The surface this nanobody covers, on a NIPSNAP family protein from an unclassified Pseudomonas, spans helices and neighboring strands and mixes hydrophobic side chains with charged ones.

Target sequence: MITCHLKYQIDPYQIEAFEHYSKLWIGIVNRMGGTHHGYFLPAEGASNVAYCLFSFPSLSDYERYRKESETDPECISTFALAQEKRFIVSSERTFLRPVLD

Starting nanobody sequence: EVQLVESGGGLVQAGGSLGLSCSASGLTDDIVMSGWYRQAPGKQREFVARILRSGSTEYADTVKGRFTISRDNAKNTVYLQMNSLKPEDTAVYYCSSLRMHEPAYWGQGTLVTVSS

Here is the predicted structure of the unmutated complex.
């Protein structure tokens, strides 16, 4: 199992749009062979930092998910949303080995 | 990171044609969608065309049948062929590319002026 960790720098004036985007990806990842652990939006501290975690059985399963997203209508509309609204300023992606009990 | 550079803008007569290019450099392997947007003076930026890594395309209704988006994967370049140009097509044209789960990247824009 491999976990993708994303740290987002977001536009704090577009938190509601980012939250909507987050809910779409939670559904997409869960139906396309992954397990989504959630998005974590600002509550206390920095107003422009958010986190996201999801897992796939392997990196090769993640790569298959990425390729399949190119023909999935919901993925495509969600790509367009992020492109047009620009609520994500930057991101940092890391793949981690999970330790779960 | 991805860096995008547009080229091919200029002045053209109404009814004429113009081809735009967008060259991508950097970490381009994960780009899932590329597209063109345009912004006329005093107006909101609007969608023109997009192309997915799969090859699927989509066009704004205002350009269907006149504009064609294409991609050369070997050169990491996206093209916009614009035919039957109208004065209403006058705008700064921006290319944009997106990596999955990441922000969109934008070029600096190239000006297209269509005179009557």
């Amino acid at each position: 199992m491999i976990t993708c960790h994303l740290k987002y720098q977001i536009d704090p004036y577009q938190i509601e749009a980012f939250e909507h985007y987050s809910k779409l990806w939670i559904g997409i990842v869960n139906r396309m062979g992954g397990t989504h652990h959630g998005y974590f939006l600002p509550a206390e501290g920095a107003s422009n930092v958010a986190y996201c975690l999801f897992s796939f059985p392997s990196l090769s399963d993640y790569e298959r998910y990425r390729k399949e997203s190119e023909t999935d209508p919901e993925c495509i509309s969600t790509f367009a949303l992020a492109q047009e609204k620009r609520f994500i300023v930057s991101s940092e992606r890391t793949f981690l080995r999970p330790v779960l009990d | 990171e991805v860096q995008l550079v547009e080229s091919g803008g200029g002045l053209v007569q109404a009814g004429g044609s113009l081809g735009l290019s967008c060259s991508a450099s950097g970490l381009t392997d994960d780009i899932v969608m590329s597209g063109w947007y345009r912004q006329a003076p005093g107006k909101q930026r609007e969608f023109v065309a997009r192309i997915l890594r799969s090859g699927s395309t989509e066009y704004a209704d205002t350009v269907k049948g006149r504009f064609t988006i294409s991609r050369d994967n070997a050169k990491n370049t996206v093209y916009l062929q614009m035919n039957s140009l109208k004065p209403e097509d006058t705008a700064v044209y921006y290319c944009s590319s997106l990596r999955m789960h990441e922000p969109a990247y934008w070029g600096q824009g190239t000006l297209v002026t269509v005179s009557s």

Numbering runs sequentially along each chain, not by an antibody scheme. All structures and binding outcomes here are computational estimates, and none has been measured.

At the start, the binder's CDR1 and CDR2 face a helical stretch of the target that includes R66, E70, I76 and F79, while CDR3 reaches toward W25 and the strands. Binder framework residues lie against target Q83 and E84. Each mutant is built from and compared with the reference, the best design so far. All substitutions are in the binder.

Problem. Is a gain, a loss or no change in binding predicted from A104L?

Solution. A large loss. In the reference, this CDR3 alanine rests against target Q83. The mutant cannot be placed confidently on the target, so its contacts are unknown, but a plausible reading is that leucine is too bulky for a space that suits a methyl group.

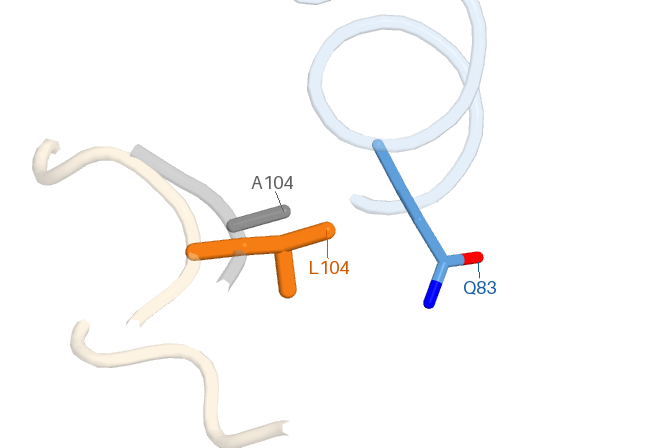
A104L beside target Q83, with the old side chain in gray, the new one in orange and target residues in blue. Each close-up shows one of several predicted models, with close polar atoms joined by dashes; the text counts only contacts that most of the models share.

Problem. Evaluate the effect of L52D on predicted affinity.

Solution. Predicted affinity decreases. L52, in CDR2, makes hydrophobic contact with target I76, and the aspartate mutant has no reliable docked arrangement. A carboxylate is probably a poor partner for I76 and may also be repelled by nearby target E70.

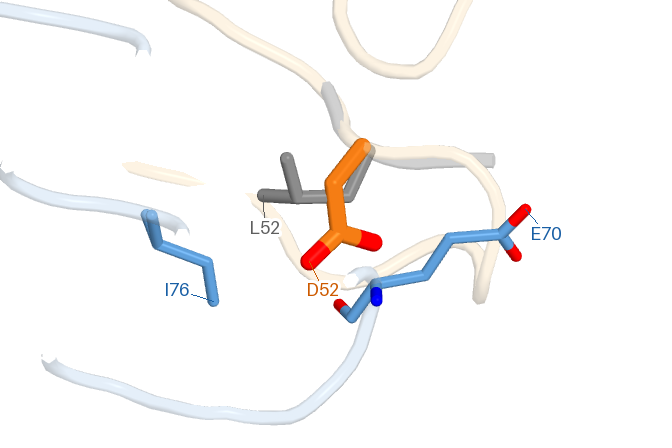
L52D near target E70 and I76, with the mutant laid onto the earlier design's pose.

Problem. True or false: V32P together with S96M is expected to favor binding.

Solution. False; the pair is expected to disfavor it. In CDR1, V32 lies against target F79, whereas proline only grazes E70 and I76. In CDR3, S96 hydrogen-bonds to target Q83, whereas methionine finds no consistent partner. The binder shifts, gaining a backbone hydrogen bond from A104 to Q83 but losing M33's contact with F79 and D30's salt bridges to target R66 and R93. Either substitution could be responsible.

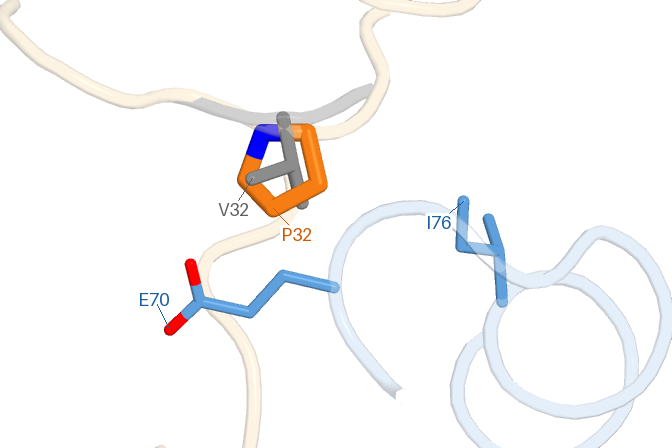
V32P near target E70 and I76, with the old binder laid onto the new pose.

Problem. Is the target predicted to be bound less tightly after M33R?

Solution. Yes, much less tightly. M33, in CDR1, nestles against target F79, A80 and Q83. The arginine mutant yields no trustworthy pose, perhaps because this largely nonpolar spot cannot accommodate a long, charged side chain.

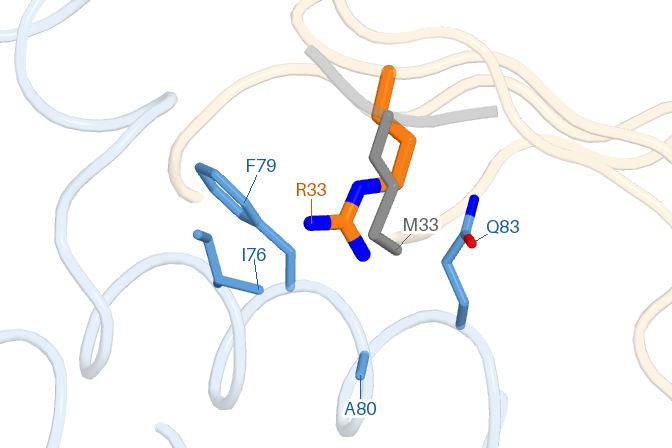
M33R with target I76, F79, A80 and Q83.

Problem. Should L52I be considered a gain-of-binding variant in the model?

Solution. Yes, it is predicted to gain binding. Isoleucine keeps leucine's contact with target I76 and also leans against E70, although binder D30 now sits near the like charge of target E63. Unlike aspartate, isoleucine preserves the hydrophobic character of the position, and its branching may fit the helical surface better. L52I enters the reference.

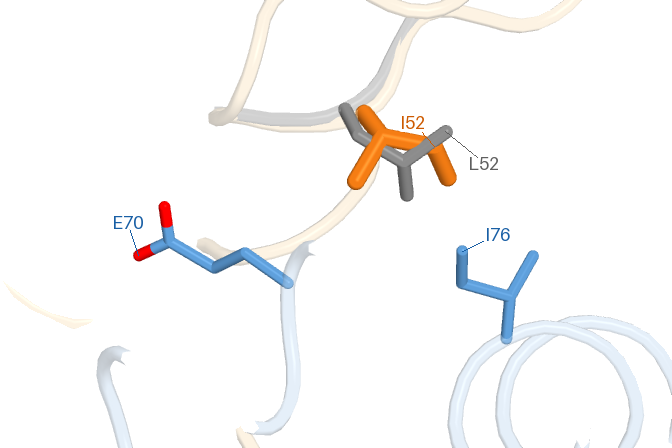
L52I with target E70 and I76.

Problem. Is a gain, a loss or no change in binding predicted from D30H with S97I?

Solution. A large loss. D30, in CDR1, lies near target E63 and forms salt bridges with R66 and R93, while S97, in CDR3, just brushes Q83. No dependable pose emerges for the mutant. Histidine removes a negative charge and isoleucine adds bulk, but their effects cannot be separated here.

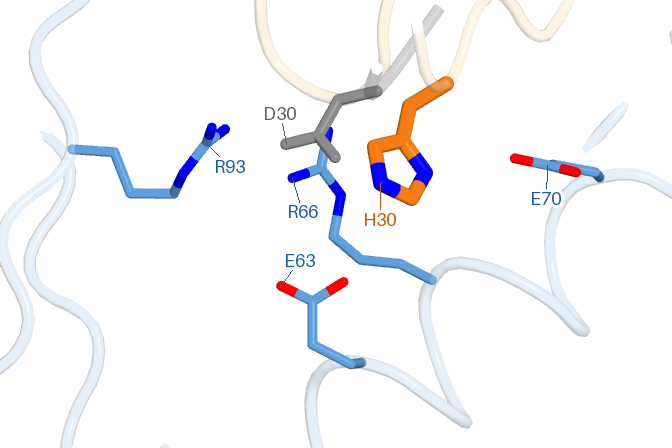
D30H with target E63, R66, E70 and R93.

Problem. Evaluate the effect of R99K on predicted affinity.

Solution. There is no discernible effect. R99, in CDR3, sits close to the like charge of target R93, while lysine makes no lasting contact. Elsewhere, binder V32 meets target E70 and D30 leaves E63, but M100 loses S69 and H101 loses its backbone hydrogen bond to Y8. These changes may offset one another, and the reference keeps R99.

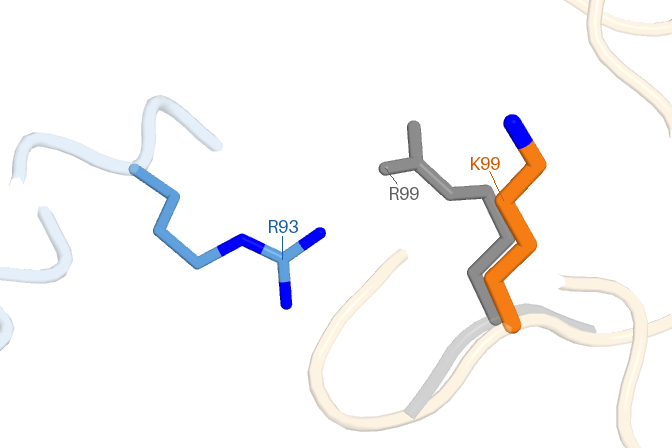
R99K beside target R93.

Problem. True or false: G35L is expected to favor binding.

Solution. False; it is expected to disfavor binding strongly. G35, in CDR1, makes only glancing contact with target Q83, and the mutant cannot be docked with confidence. Glycine has no side chain, so leucine may crowd Q83 or disturb the nanobody's own packing.

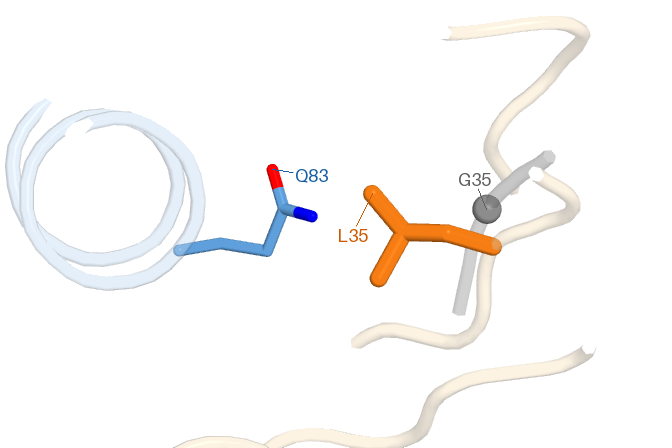
G35L beside target Q83.

Problem. Is the target predicted to be bound less tightly after L98V?

Solution. No, about equally tightly. L98, in CDR3, rests on target F79, and valine touches both F79 and Q83. Binder H101 gains packing against target Y65, while P103 loses V89. A smaller hydrophobic side chain seems sufficient here, but the reference keeps leucine.

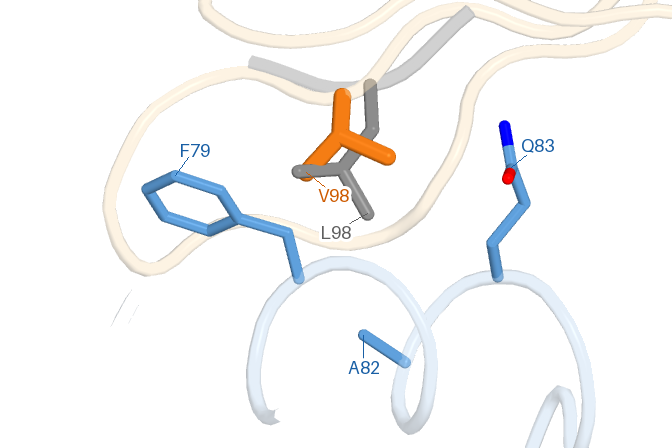
L98V with target F79, A82 and Q83.

Problem. Should P103A be considered a gain-of-binding variant in the model?

Solution. Yes, and the predicted gain is large. P103, in CDR3, lies along target I88, V89 and S90. Alanine keeps I88 and S90 and adds a backbone hydrogen bond to S91. Proline lacks an amide hydrogen and restricts the backbone, so replacing it plausibly lets the loop pair with the target strand.

Nearby, binder H101 settles against target Y65 and E102 against R93. Binder D30 moves away from E63, while Y37 loses its hydrogen bond to E84 and M100 its contact with S69. P103A joins L52I in the reference.

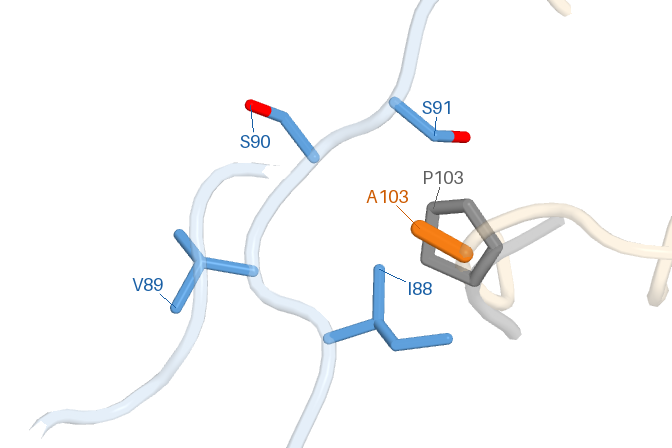
P103A with target I88, V89, S90 and S91.

Problem. Is a gain, a loss or no change in binding predicted from D30S with R53G?

Solution. No appreciable change. Serine gives up D30's salt bridges to target R66 and R93, only skimming R66. In CDR2, glycine gives up R53's packing and salt bridge with target E70, but also removes a positive charge near R66. Binder S54 gains a hydrogen bond to E70 through its backbone, and M100 regains S69.

The salt bridges appear dispensable, at least in this combination, so their removal may not explain the earlier result for D30H with S97I. Neither substitution is kept.

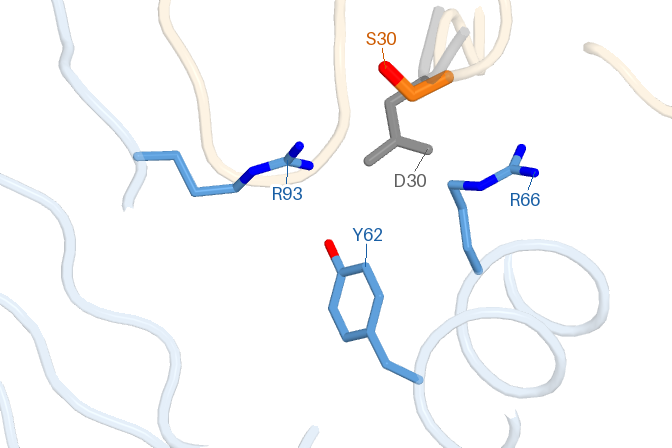
D30S with target Y62, R66 and R93.

Problem. Evaluate the effect of E58Q on predicted affinity.

Solution. There is no discernible effect. E58, in CDR2, has no regular partner on the target, and glutamine only brushes I76. The charge seems to matter little at this edge of the interface, and the reference is unchanged.

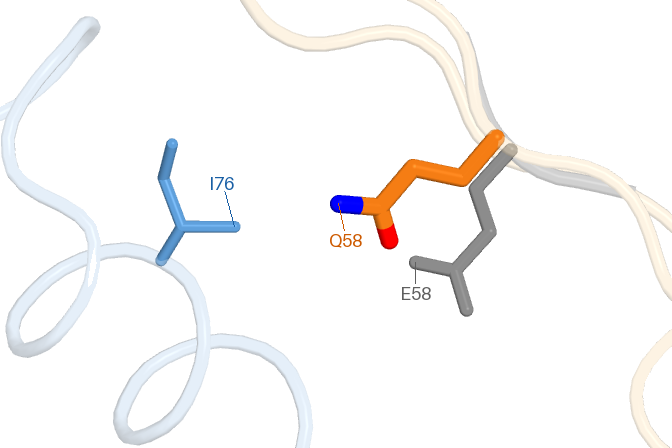
E58Q near target I76.

Problem. True or false: L98K is expected to favor binding.

Solution. False; it is expected to disfavor binding. Lysine touches target F79 as leucine does, and binder M100 picks up S69, so the contacts alone do not explain the loss. Since valine is tolerated, the cost may come from placing a charge in nonpolar surroundings.

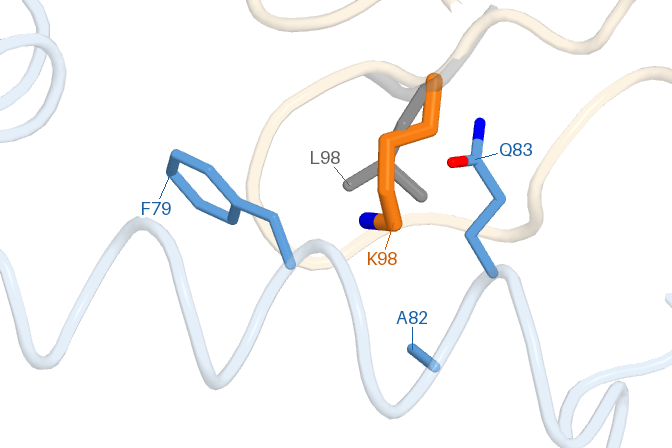
L98K with target F79, A82 and Q83.

Problem. Is the target predicted to be bound less tightly after S56I with E58Q?

Solution. No, more tightly. Neither original CDR2 residue engages the target consistently. I56 now lies against target T71, while Q58 again only grazes I76. Because E58Q alone is neutral on the same reference, the gain most likely comes from isoleucine's added packing, although S56I is not tested by itself. Both substitutions enter the reference.

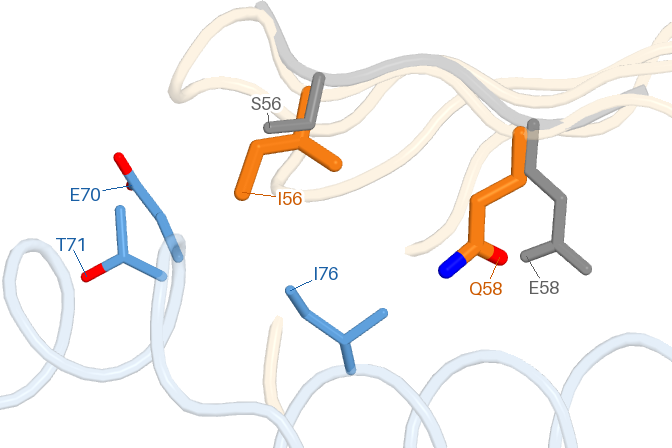
S56I and E58Q with target E70, T71 and I76.

Problem. Should S54L be considered a gain-of-binding variant in the model?

Solution. No, it is predicted to lose binding. S54, in CDR2, touches target E70 and hydrogen-bonds to its backbone. Leucine keeps the contact but has no hydroxyl to make that bond, which probably accounts for the loss.

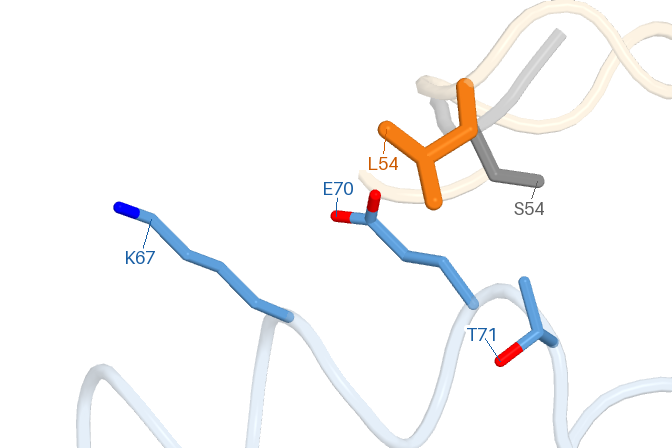
S54L with target K67, E70 and T71.

Problem. Is a gain, a loss or no change in binding predicted from M33L?

Solution. No appreciable change. Methionine contacts target F79 and Q83 in this reference. Leucine keeps both and adds A80, which binder R50 now also touches. Set beside M33R, this suggests that the site wants a medium-sized nonpolar residue, not methionine specifically. The reference keeps M33.

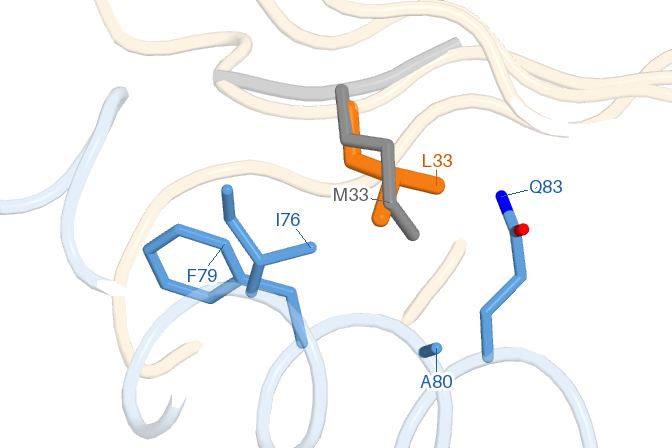
M33L with target I76, F79, A80 and Q83.

Problem. Evaluate the effect of R99N on predicted affinity.

Solution. There is no discernible effect. Asparagine removes the positive charge near target R93 and only lightly touches R66 and R93. Binder D30 gains a backbone hydrogen bond to R66, R50 meets A80 and L98 meets Q83. In exchange, V32 loses R66, H101 loses packing against Y65, and E102 loses a hydrogen bond to S91. As with lysine, contacts shift without net benefit, so R99 stays.

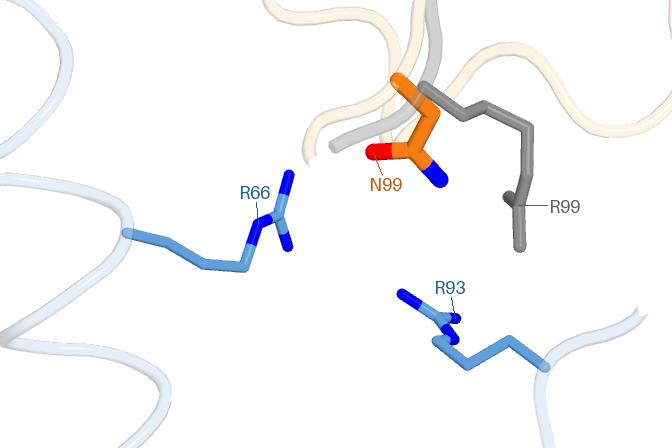
R99N with target R66 and R93.

Problem. True or false: V32I is expected to favor binding.

Solution. False; predicted binding is essentially unaffected. Valine lies against target R66 and F79, and isoleucine keeps F79 while trading R66 for E70. The extra carbon seems to be accommodated without benefit, and V32 stays.

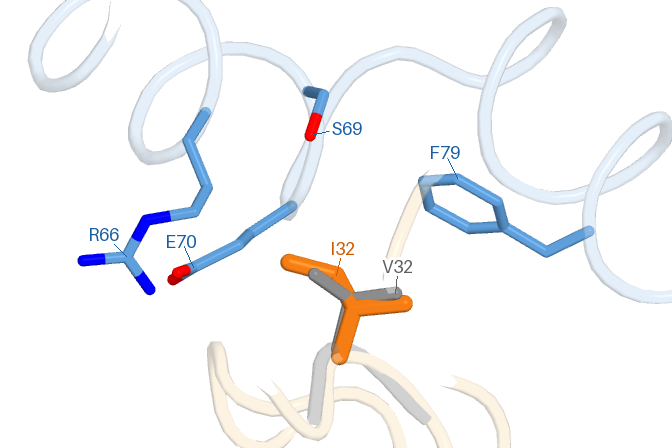
V32I with target R66, S69, E70 and F79.

The best design overall carries L52I, S56I, E58Q and P103A. Its interface is modelled with confidence, and it is predicted to bind far better than the starting nanobody.

Final sequence: EVQLVESGGGLVQAGGSLGLSCSASGLTDDIVMSGWYRQAPGKQREFVARIIRSGITQYADTVKGRFTISRDNAKNTVYLQMNSLKPEDTAVYYCSSLRMHEAAYWGQGTLVTVSS

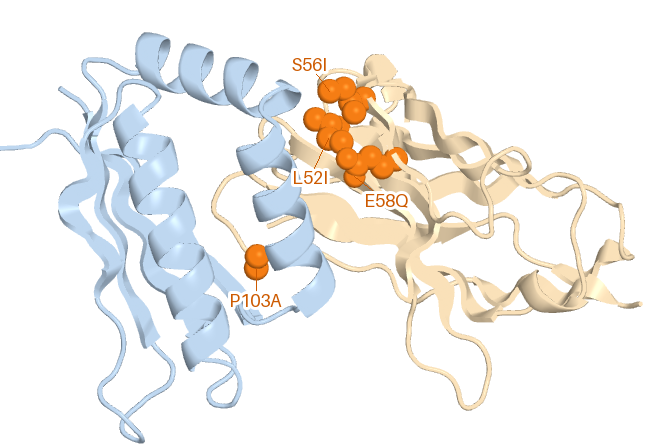
The whole final complex, with the target in pale blue, the binder in pale orange and side chains that differ from the start as orange spheres.

Against this target, the predictions favor nonpolar binder residues around F79: valine or isoleucine at 32, methionine or leucine at 33, and leucine or valine at 98. In CDR2, they favor isoleucine at 52 against target E70 and I76, serine at 54 to hydrogen-bond with E70's backbone, and probably isoleucine at 56 against T71. In CDR3, the clearest gain comes from alanine in place of proline at 103, where the backbone can bond to target S91.

Binder M100 and H101 sit among the target's aromatic residues, including W25 and Y65, while Y37 and W106 border Q83 and R50 forms a salt bridge with E84. None of these is varied, so their importance is inferred only from their contacts. Binder positions 58 and 99 appear tolerant, as do 30 and 53 when changed together to serine and glycine.

The predictions disfavor arginine at 33, aspartate at 52 and lysine at 98, all charges placed against nonpolar surface, along with leucine at 54 and the pairs V32P with S96M and D30H with S97I. Near target Q83, they favor keeping binder positions 35 and 104 small, since leucine at either brings a large predicted loss.